Fitting a minibinder to an OmpH family protein

How can a small protein cover greasy side chains scattered among charged ones, while also satisfying the backbone of an exposed strand? That is the problem posed by this site on an OmpH family outer membrane protein from a Chloroflexota bacterium.

The target sequence: MPMGFAEDVKAKISESLNERIRAAEEAVKNTDSAQTQYVADAAATKLDLMILRKMPTGPNNADRAAKEASMQARLRHRRDQYAKAEQDLGTYRKDIAMYQGIRIDVRKGALRLIA

The starting binder, 65 residues long: PISEGRRIANVIAAATLEAARDRDWPAFQRFEEDPAAGTARLTILVPSPEGINTVTYNIRDYRSR

Predicted starting complex, target first:
């Protein structure tokens, strides 16, 4: 038996919203996981930097300076990655809330389907 | 980048247009903004042999940016 137009529209909206919510939830999960890794990588680099700075100075000072600069650049990069991920998480969570709100609005009849 | 209200309207419009397309019915879409009120309205008219189907969705916290 063919579905009525109104029922079909509501079903298609619900299906689209569920897909969009699932995709955004997956993005949150992946971004959270990446953020945890950025923190771990930064912590490891901070430890390496502390060790390097406590080593006695010697004839290889230029090599030490280059290593230190590299570690500082790595820390900045991880900080930038973390900040980007925070921005992305905010966006994804806002999208989820928006899609959930539309789904509730449709269920409560805020979407008018008049024949 | 499109506004949240426009993204909502696009979801509803895509579903409505698909349902109309499945039936080989025409569809006419209008999107009206009220910046002073911070609202917008999506209207889609879908003529059919049984009459005109009207899909309306009112967006209550609309920003065009």
């Amino acid at each position: 038996m063919p579905m009525g137009f109104a029922e079909d529209v509501k079903a298609k909206i619900s299906e689209s919203l569920n897909e969009r919510i699932r995709a955004a939830e997956e993005a949150v999960k992946n971004t959270d996981s990446a953020q945890t890794q950025y923190v771990a990588d930064a912590a490891a680099t901070k430890l390496d930097l502390m060790i390097l700075r406590k080593m006695p100075t010697g004839p290889n000072n230029a090599d030490r300076a280059a290593k230190e600069a590299s570690m500082q650049a790595r820390l900045r990069h991880r900080r930038d990655q973390y900040a980007k991920a925070e921005q992305d998480l905010g966006t994804y969570r806002k999208d989820i809330a928006m899609y959930q709100g539309i789904r509730i609005d449709v269920r409560k009849g805020a979407l008018r389907l008049i024949a | 980048p499109i506004s949240e209200g426009r993204r909502i309207a696009n979801v509803i419009a895509a579903a409505t247009l698909e349902a109309a397309r499945d039936r080989d019915w025409p569809a006419f879409q209008r999107f009206e903004e009220d910046p002073a009120a911070g609202t917008a309205r999506l209207t889609i008219l879908v003529p059919s042999p049984e009459g005109i189907n009207t899909v309306t969705y009112n967006i209550r916290d609309y920003r065009s940016r």

The binder lays its first helix against the target's helices and pairs its third strand with the target's strand. All structures and effects on binding here are computed, not measured. Each round makes replacements in the current lead, the best design so far, and replacements always refer to binder residues.

Problem 1. Binder I8 touches target M98 and I102, binder A15 meets target K12 and I13, and binder A19 meets target F5 and K12. Would you expect I8A, A15P and A19G together to loosen the binder's hold?

Solution. Yes, the predicted hold loosens greatly, and the starting design stays. The variant cannot be placed reliably. Proline and glycine can each destabilize a helix, so having both may be too much, but no single replacement can be blamed.

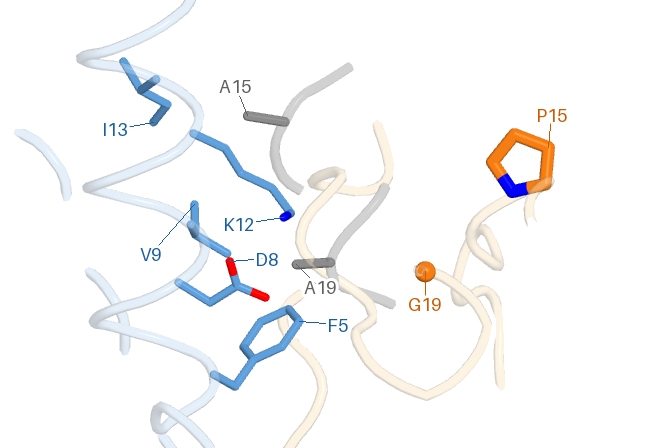
A15P and A19G overlaid on the earlier pose near target F5, K12 and I13, with old side chains gray, new ones orange and target residues blue. The close-ups each come from a single predicted structure, whose polar contacts are dashed; only those that persist from model to model count as bonds in the text.

Problem 2. Binder I8 lies against target M98 and I102. If you don't mind my asking, does I8A alone reduce the predicted hold?

Solution. No, the modelled hold becomes firmer, and this variant becomes the current lead. Alanine keeps target I102 but gives up M98, while binder V55 loses target L111. A smaller side chain probably lets the helix seat more comfortably.

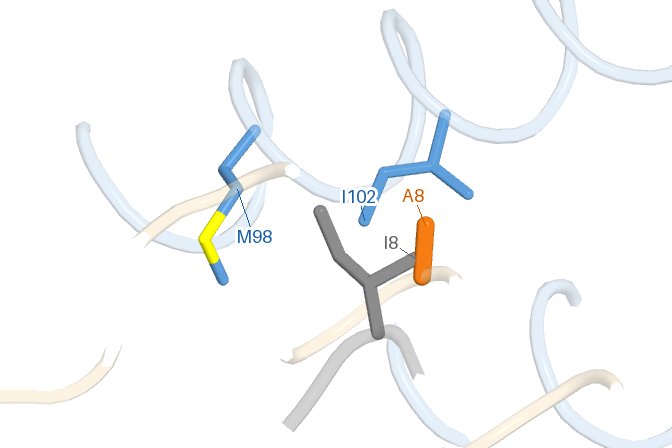
I8A beside target M98 and I102.

Problem 3. Binder E4 touches target M98, and binder T56 shares a backbone hydrogen bond with target R112. How does predicted affinity change with E4T and T56Q?

Solution. Predicted affinity holds about steady, and neither replacement is kept. Both interactions survive, which makes sense at position 56 because strand pairing uses the backbone.

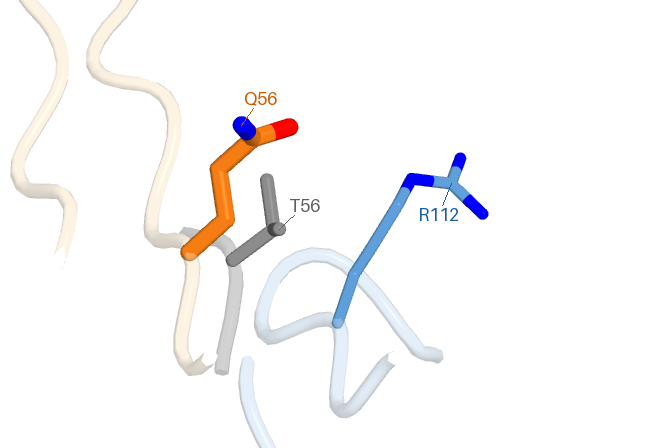
T56Q beside target R112.

Problem 4. Binder R7 rests on target M98, and binder N58 pairs its backbone with target A110. Is it correct that the variant with R7W and N58I outperforms the current lead in predicted binding?

Solution. Incorrect; it is predicted to underperform by far and is dropped. Tryptophan reaches target R20, M98 and Y99, but isoleucine makes no lasting contact. The lost backbone bond, the bulky ring or both may be responsible.

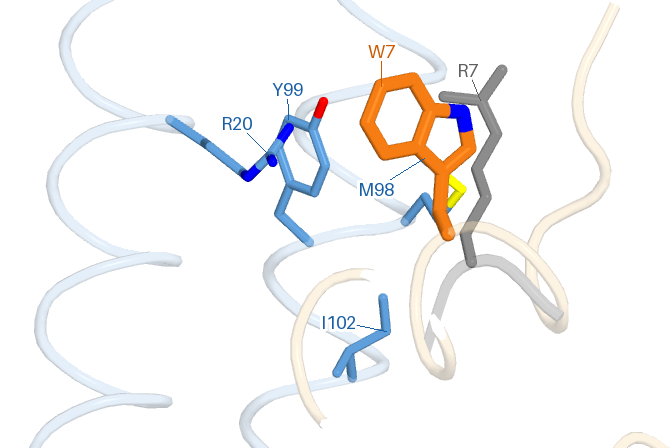
R7W among target R20, M98, Y99 and I102.

Problem 5. Binder V11 contacts target L17 and R20, while binder A20 grazes target F5. Would you expect V11I with A20P to loosen the hold?

Solution. Yes, the computed hold loosens sharply, and both are discarded. No dependable bound arrangement emerges. Proline may distort this part of the helix, or isoleucine may crowd the interface.

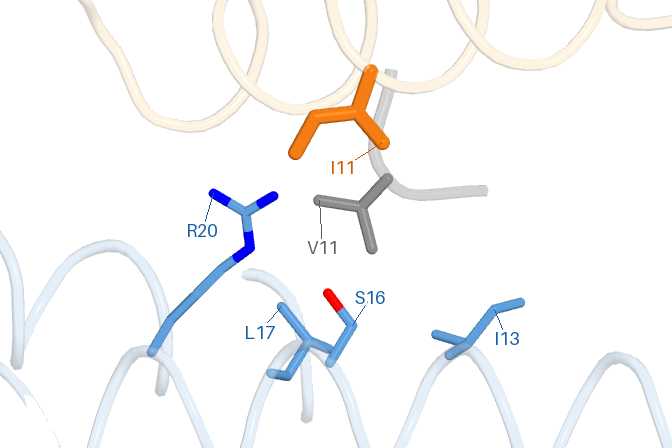
V11I overlaid on the earlier pose near target L17 and R20.

Problem 6. Binder V11 meets target L17 and R20, and binder V55, on the third strand, meets target L113. May I ask whether V11A with V55Y reduces the predicted hold?

Solution. Yes, the predicted hold is much reduced, so the current lead stands. The variant's placement is uncertain. Plausibly alanine removes useful nonpolar surface, or tyrosine is too large beside the paired strands.

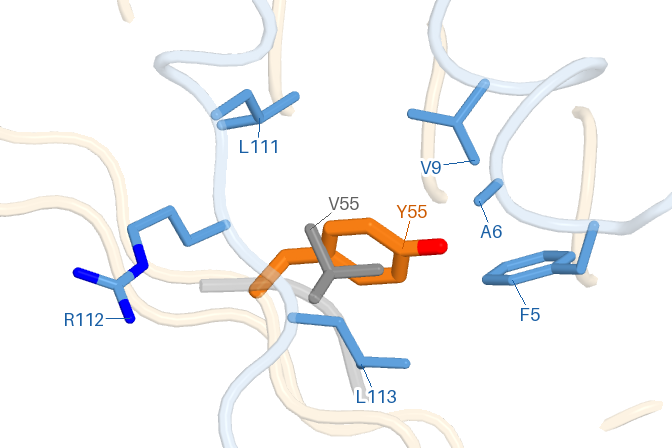
V55Y near target F5, V9, L111 and L113.

Problem 7. Binder T56 pairs with target R112. Binder Y57 hydrogen-bonds to target D105 and lies against it, A110 and L111. What happens to predicted affinity with T56S and Y57W?

Solution. Predicted affinity stays about level, and neither is adopted. Serine keeps the backbone bond. Tryptophan loses tyrosine's hydrogen bond but retains its neighbors and adds target V106, suggesting that an aromatic ring can serve here without the hydroxyl.

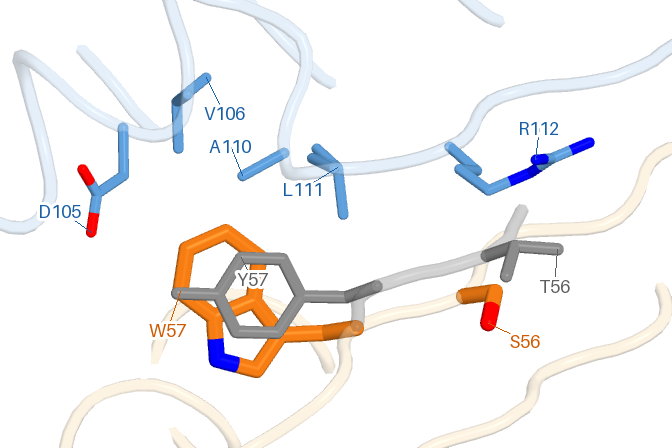
Y57W and T56S with target D105, V106, A110, L111 and R112.

Problem 8. Binder A8 touches target I102. Is it correct that the A8L variant outperforms the current lead in modelled binding?

Solution. Incorrect; it is predicted to underperform, and alanine stays. Leucine still touches target I102, but binder R7 loses target M98, binder V11 loses target L17, and binder Y57 loses its hydrogen bond to target D105. Since isoleucine also trails alanine, bulk here probably pushes the binder out of position.

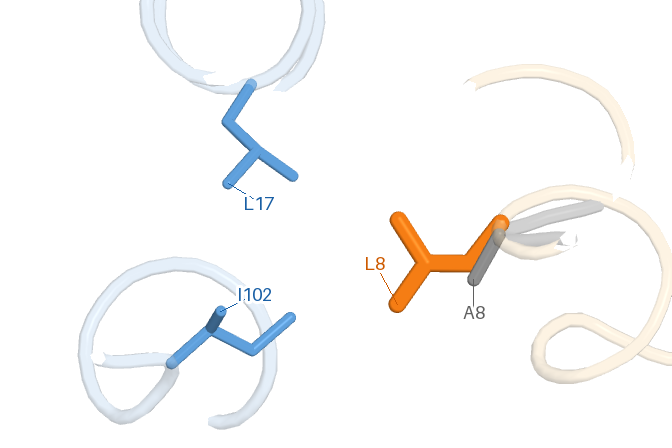
A8L near target L17 and I102, with the old binder overlaid on the new pose.

Problem 9. Binder A19 contacts target F5 and K12, binder A20 brushes target F5, and binder Y57 engages target D105, A110 and L111. Would you expect A19I, A20M and Y57E to loosen the hold?

Solution. Yes, the predicted hold loosens severely, and all are dropped. Without a trustworthy complex, the cause is conjecture: larger residues may crowd target F5, and glutamate trades a ring for negative charge near target D105.

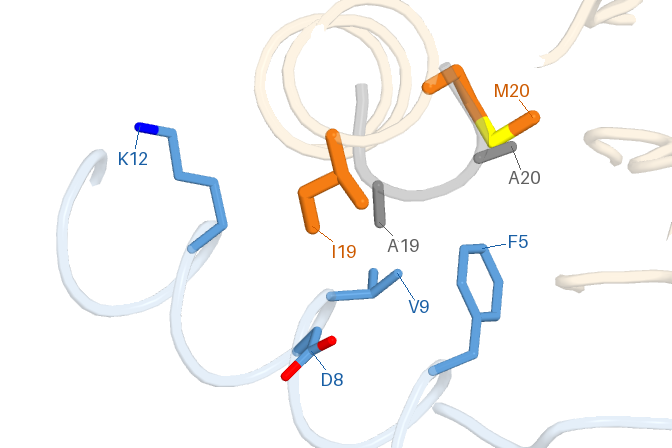
A19I and A20M near target F5, D8, V9 and K12.

Problem 10. Binder T56 bonds to the backbone of target R112, while binder I59, in a loop, has no lasting target contact. Might I ask whether T56I with I59P reduces the predicted hold?

Solution. No, the predicted hold becomes firmer, and both join the current lead. Isoleucine keeps the backbone bond and also leans against target R112, while proline skims target D105. Binder V11 gains target I102, though binder I12 loses target L111 and binder R41 nears the like-charged target R112. A better-packed strand or a stiffer loop could explain the gain.

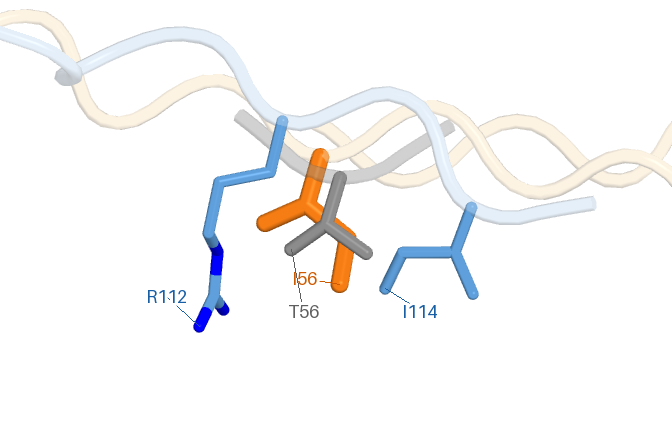
T56I beside target R112 and I114.

Problem 11. Binder A15 touches target K12 and I13. Binder D22 forms a salt bridge with target K12 and sits near the like-charged target D8. How does predicted affinity respond to A15P with D22E?

Solution. Predicted affinity falls steeply, and the pair is rejected. There is no reliable arrangement to inspect. The longer acid may upset the local charge pairing, perhaps in combination with a helix altered by proline.

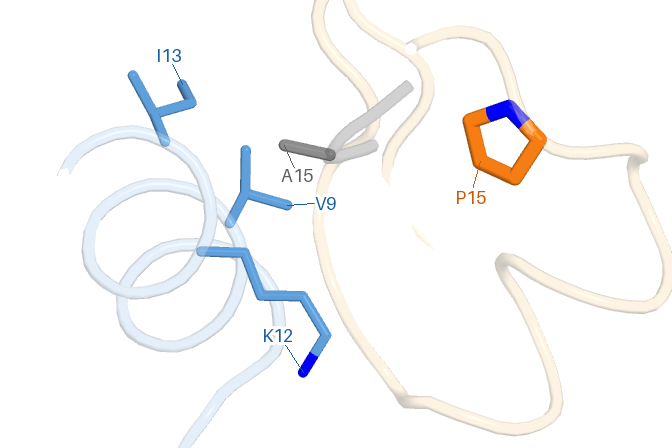
A15P overlaid on the earlier pose near target V9, K12 and I13.

Problem 12. Binder E18 lies against target K12, and binder R41, on the second strand, is near target R112. Is it correct that E18R with R41D outperforms the current lead in predicted binding?

Solution. Incorrect; it is predicted to underperform badly, has no credible placement and is set aside. Aspartate might be expected to suit target R112, but the new arginine may repel target K12. The two charge reversals are not tested separately.

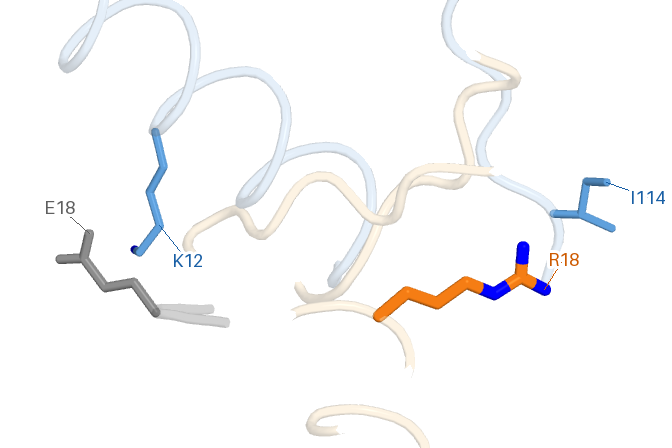
E18R overlaid on the earlier pose, with target K12 and I114.

Problem 13. Binder T16 lightly contacts target F5 and V9, and binder I52 just reaches target I114 and A115. Would you expect T16S with I52L to loosen the hold?

Solution. No, the predicted hold is essentially unchanged, and the current lead stays. Both contacts remain faint, which may be why these conservative replacements matter little. A new salt bridge from binder E4 to target K94 brings no evident benefit.

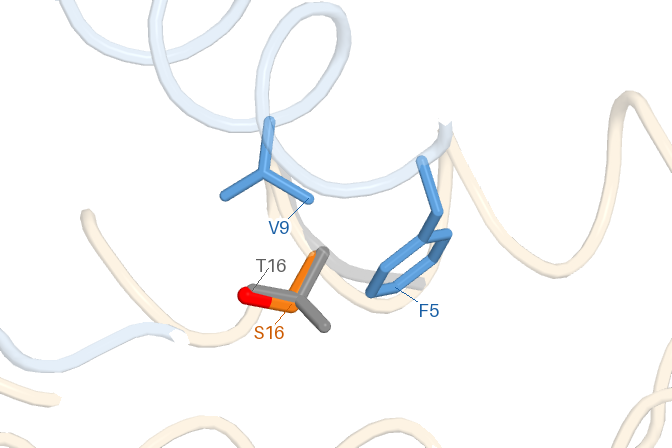
T16S beside target F5 and V9.

Problem 14. Binder V46 touches target F5, binder Y57 engages target D105, A110 and L111, and binder Y62 grazes target I102. May I ask whether V46F, Y57V and Y62R reduce the predicted hold?

Solution. Yes, the modelled hold is greatly reduced, and the variant is dropped. Its position on the target is unresolved. Phenylalanine may crowd target F5, or valine may leave bare the surface that tyrosine covers.

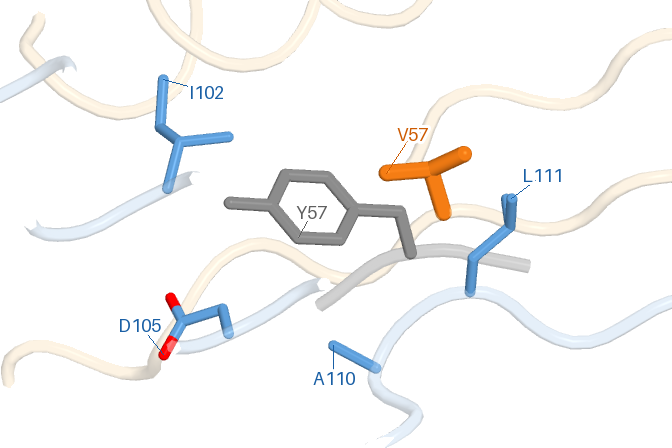
Y57V near target I102, D105, A110 and L111.

Problem 15. Binder I52 brushes target I114 and A115, binder R60 brushes target D105, and binder R65 has no stable target contact. What change in predicted affinity follows I52T, R60L and R65Y?

Solution. Predicted affinity holds roughly steady, and none is retained. Leucine settles against target D105, K108 and A110, threonine's contacts stay faint, and tyrosine remains unengaged. Extra contact from this loop apparently adds little.

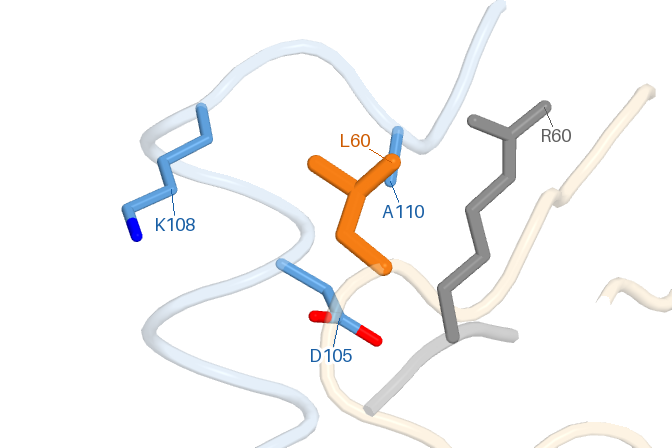
R60L beside target D105, K108 and A110.

Problem 16. Binder A15 meets target K12 and I13, binder T16 skims target F5 and V9, and binder Y62 skims target I102. Is it correct that the variant with A15P, T16V and Y62R outperforms the current lead in predicted binding?

Solution. Correct; it is predicted to outperform it, and all three are carried forward. Proline keeps alanine's contacts and adds target S16, valine adds a light touch on target I13, and arginine has no lasting contact. Binder V11 gains target Y99, binder I12 gains target I102, and binder R7 nears the like-charged target K94. Binder I56 stops leaning on target R112, and binder Y57 loses its hydrogen bond to target D105.

A more nonpolar helix face may be seating better, though no replacement earns the credit alone. Evidently A15P can be accommodated, so the losses in rounds 1 and 11 likely depend on the residues accompanying it.

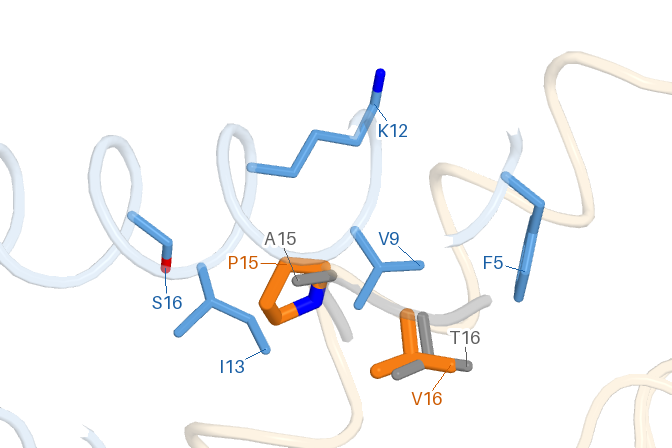
A15P and T16V with target F5, V9, K12, I13 and S16.

Problem 17. Binder I52 grazes target I114 and A115, and binder R60 now rests against target D105 in a salt bridge. Would you expect I52E with R60Q to loosen the hold?

Solution. No, the computed hold is about the same, and neither is kept. Glutamate stays at the margin, while glutamine contacts target D105 and A110 without the salt bridge, which therefore seems dispensable.

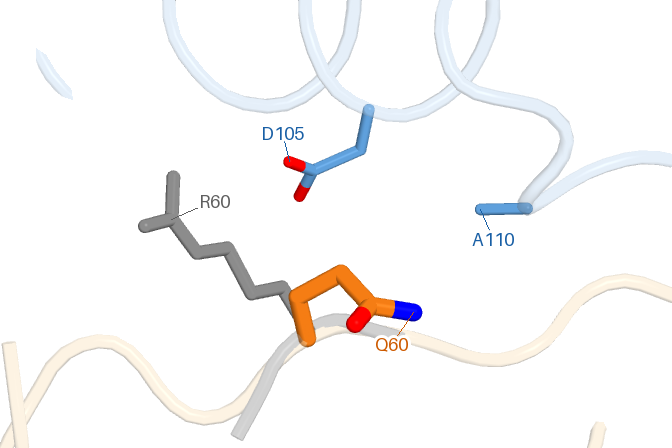
R60Q beside target D105 and A110.

Problem 18. Binder P15 touches target K12, I13 and S16. Binder N58 hydrogen-bonds to target R112 and to the backbone of target A110. If I may ask, does P15Y with N58F reduce the predicted hold?

Solution. Yes, the predicted hold is reduced, and the current lead stands. Tyrosine keeps proline's neighbors and hydrogen-bonds to target S16 and R20, while binder Y57 and R60 gain hydrogen bonds to target D105. However, phenylalanine retains only the backbone bond, and binder V11 loses target R20 and Y99. A displaced helix or the lost bond to target R112 may outweigh the additions.

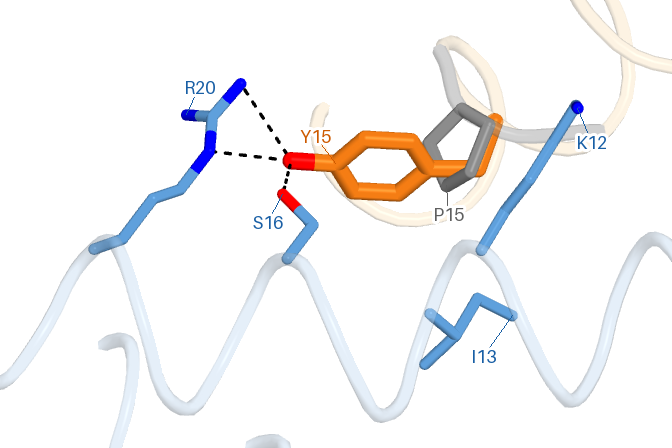
P15Y among target K12, I13, S16 and R20.

Problem 19. Binder E4 just reaches target K94. Binder E18 touches target K12, with which binder D22 forms a salt bridge near target D8. How does predicted affinity change with E4M, E18K and D22N?

Solution. Predicted affinity holds about steady, and none is adopted. Methionine meets target M98, lysine still touches target K12, and asparagine only brushes it. Relief of repulsion from target D8 and a new salt bridge between binder R62 and target D105 may offset the lost bridge. Positive charge at binder position 18 is tolerated here, so that charge alone is unlikely to explain round 12.

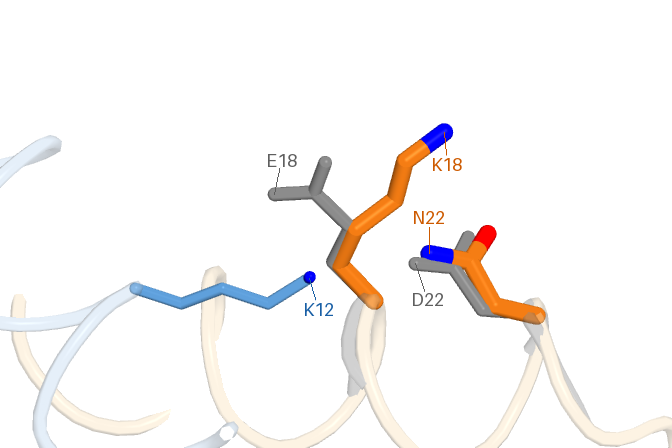
E18K and D22N beside target K12.

The best design overall comes from round 16. It carries I8A, A15P, T16V, T56I, I59P and Y62R, has a confidently modelled interface, and is predicted to bind far better than the start.

Its sequence: PISEGRRAANVIAAPVLEAARDRDWPAFQRFEEDPAAGTARLTILVPSPEGINTVIYNPRDRRSR

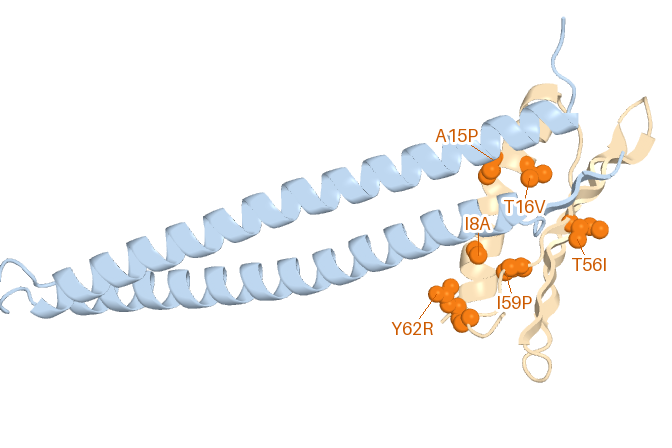
The whole final complex, with the target pale blue, the binder pale orange and side chains that differ from the start as orange spheres.

What does this target want from a binder? The predictions favor a helix with a compact, nonpolar face. The clearest case is binder position 8, where alanine beats isoleucine and leucine opposite target I102. Binder V11, I12 and P15 extend that face across target I13, R20, Y99 and I102. Binder A19, R23, W25, V46 and N53 surround target F5, while binder R7, D22 and R23 form salt bridges with target D95, K12 and D8, respectively. Several of these positions are never varied, so their best side chains remain unknown.

Along the strand, the predictions favor backbone pairing from binder positions 54, 56 and 58 to target I114, R112 and A110. The binder's position 56 accepts several side chains, with isoleucine part of an improving pair, and the better designs keep valine at 55, an aromatic ring at 57 and asparagine at 58. Binder positions 4, 52 and 60 appear forgiving.

The predictions argue against bulk at binder position 8. More tentatively, because the replacements come in groups, they disfavor large rings at 7, 15, 46 and 55, glycine or isoleucine at 19, proline at 20, and loss of the ring at 57. They favor added contacts only where the helix stays well seated and the strands stay paired.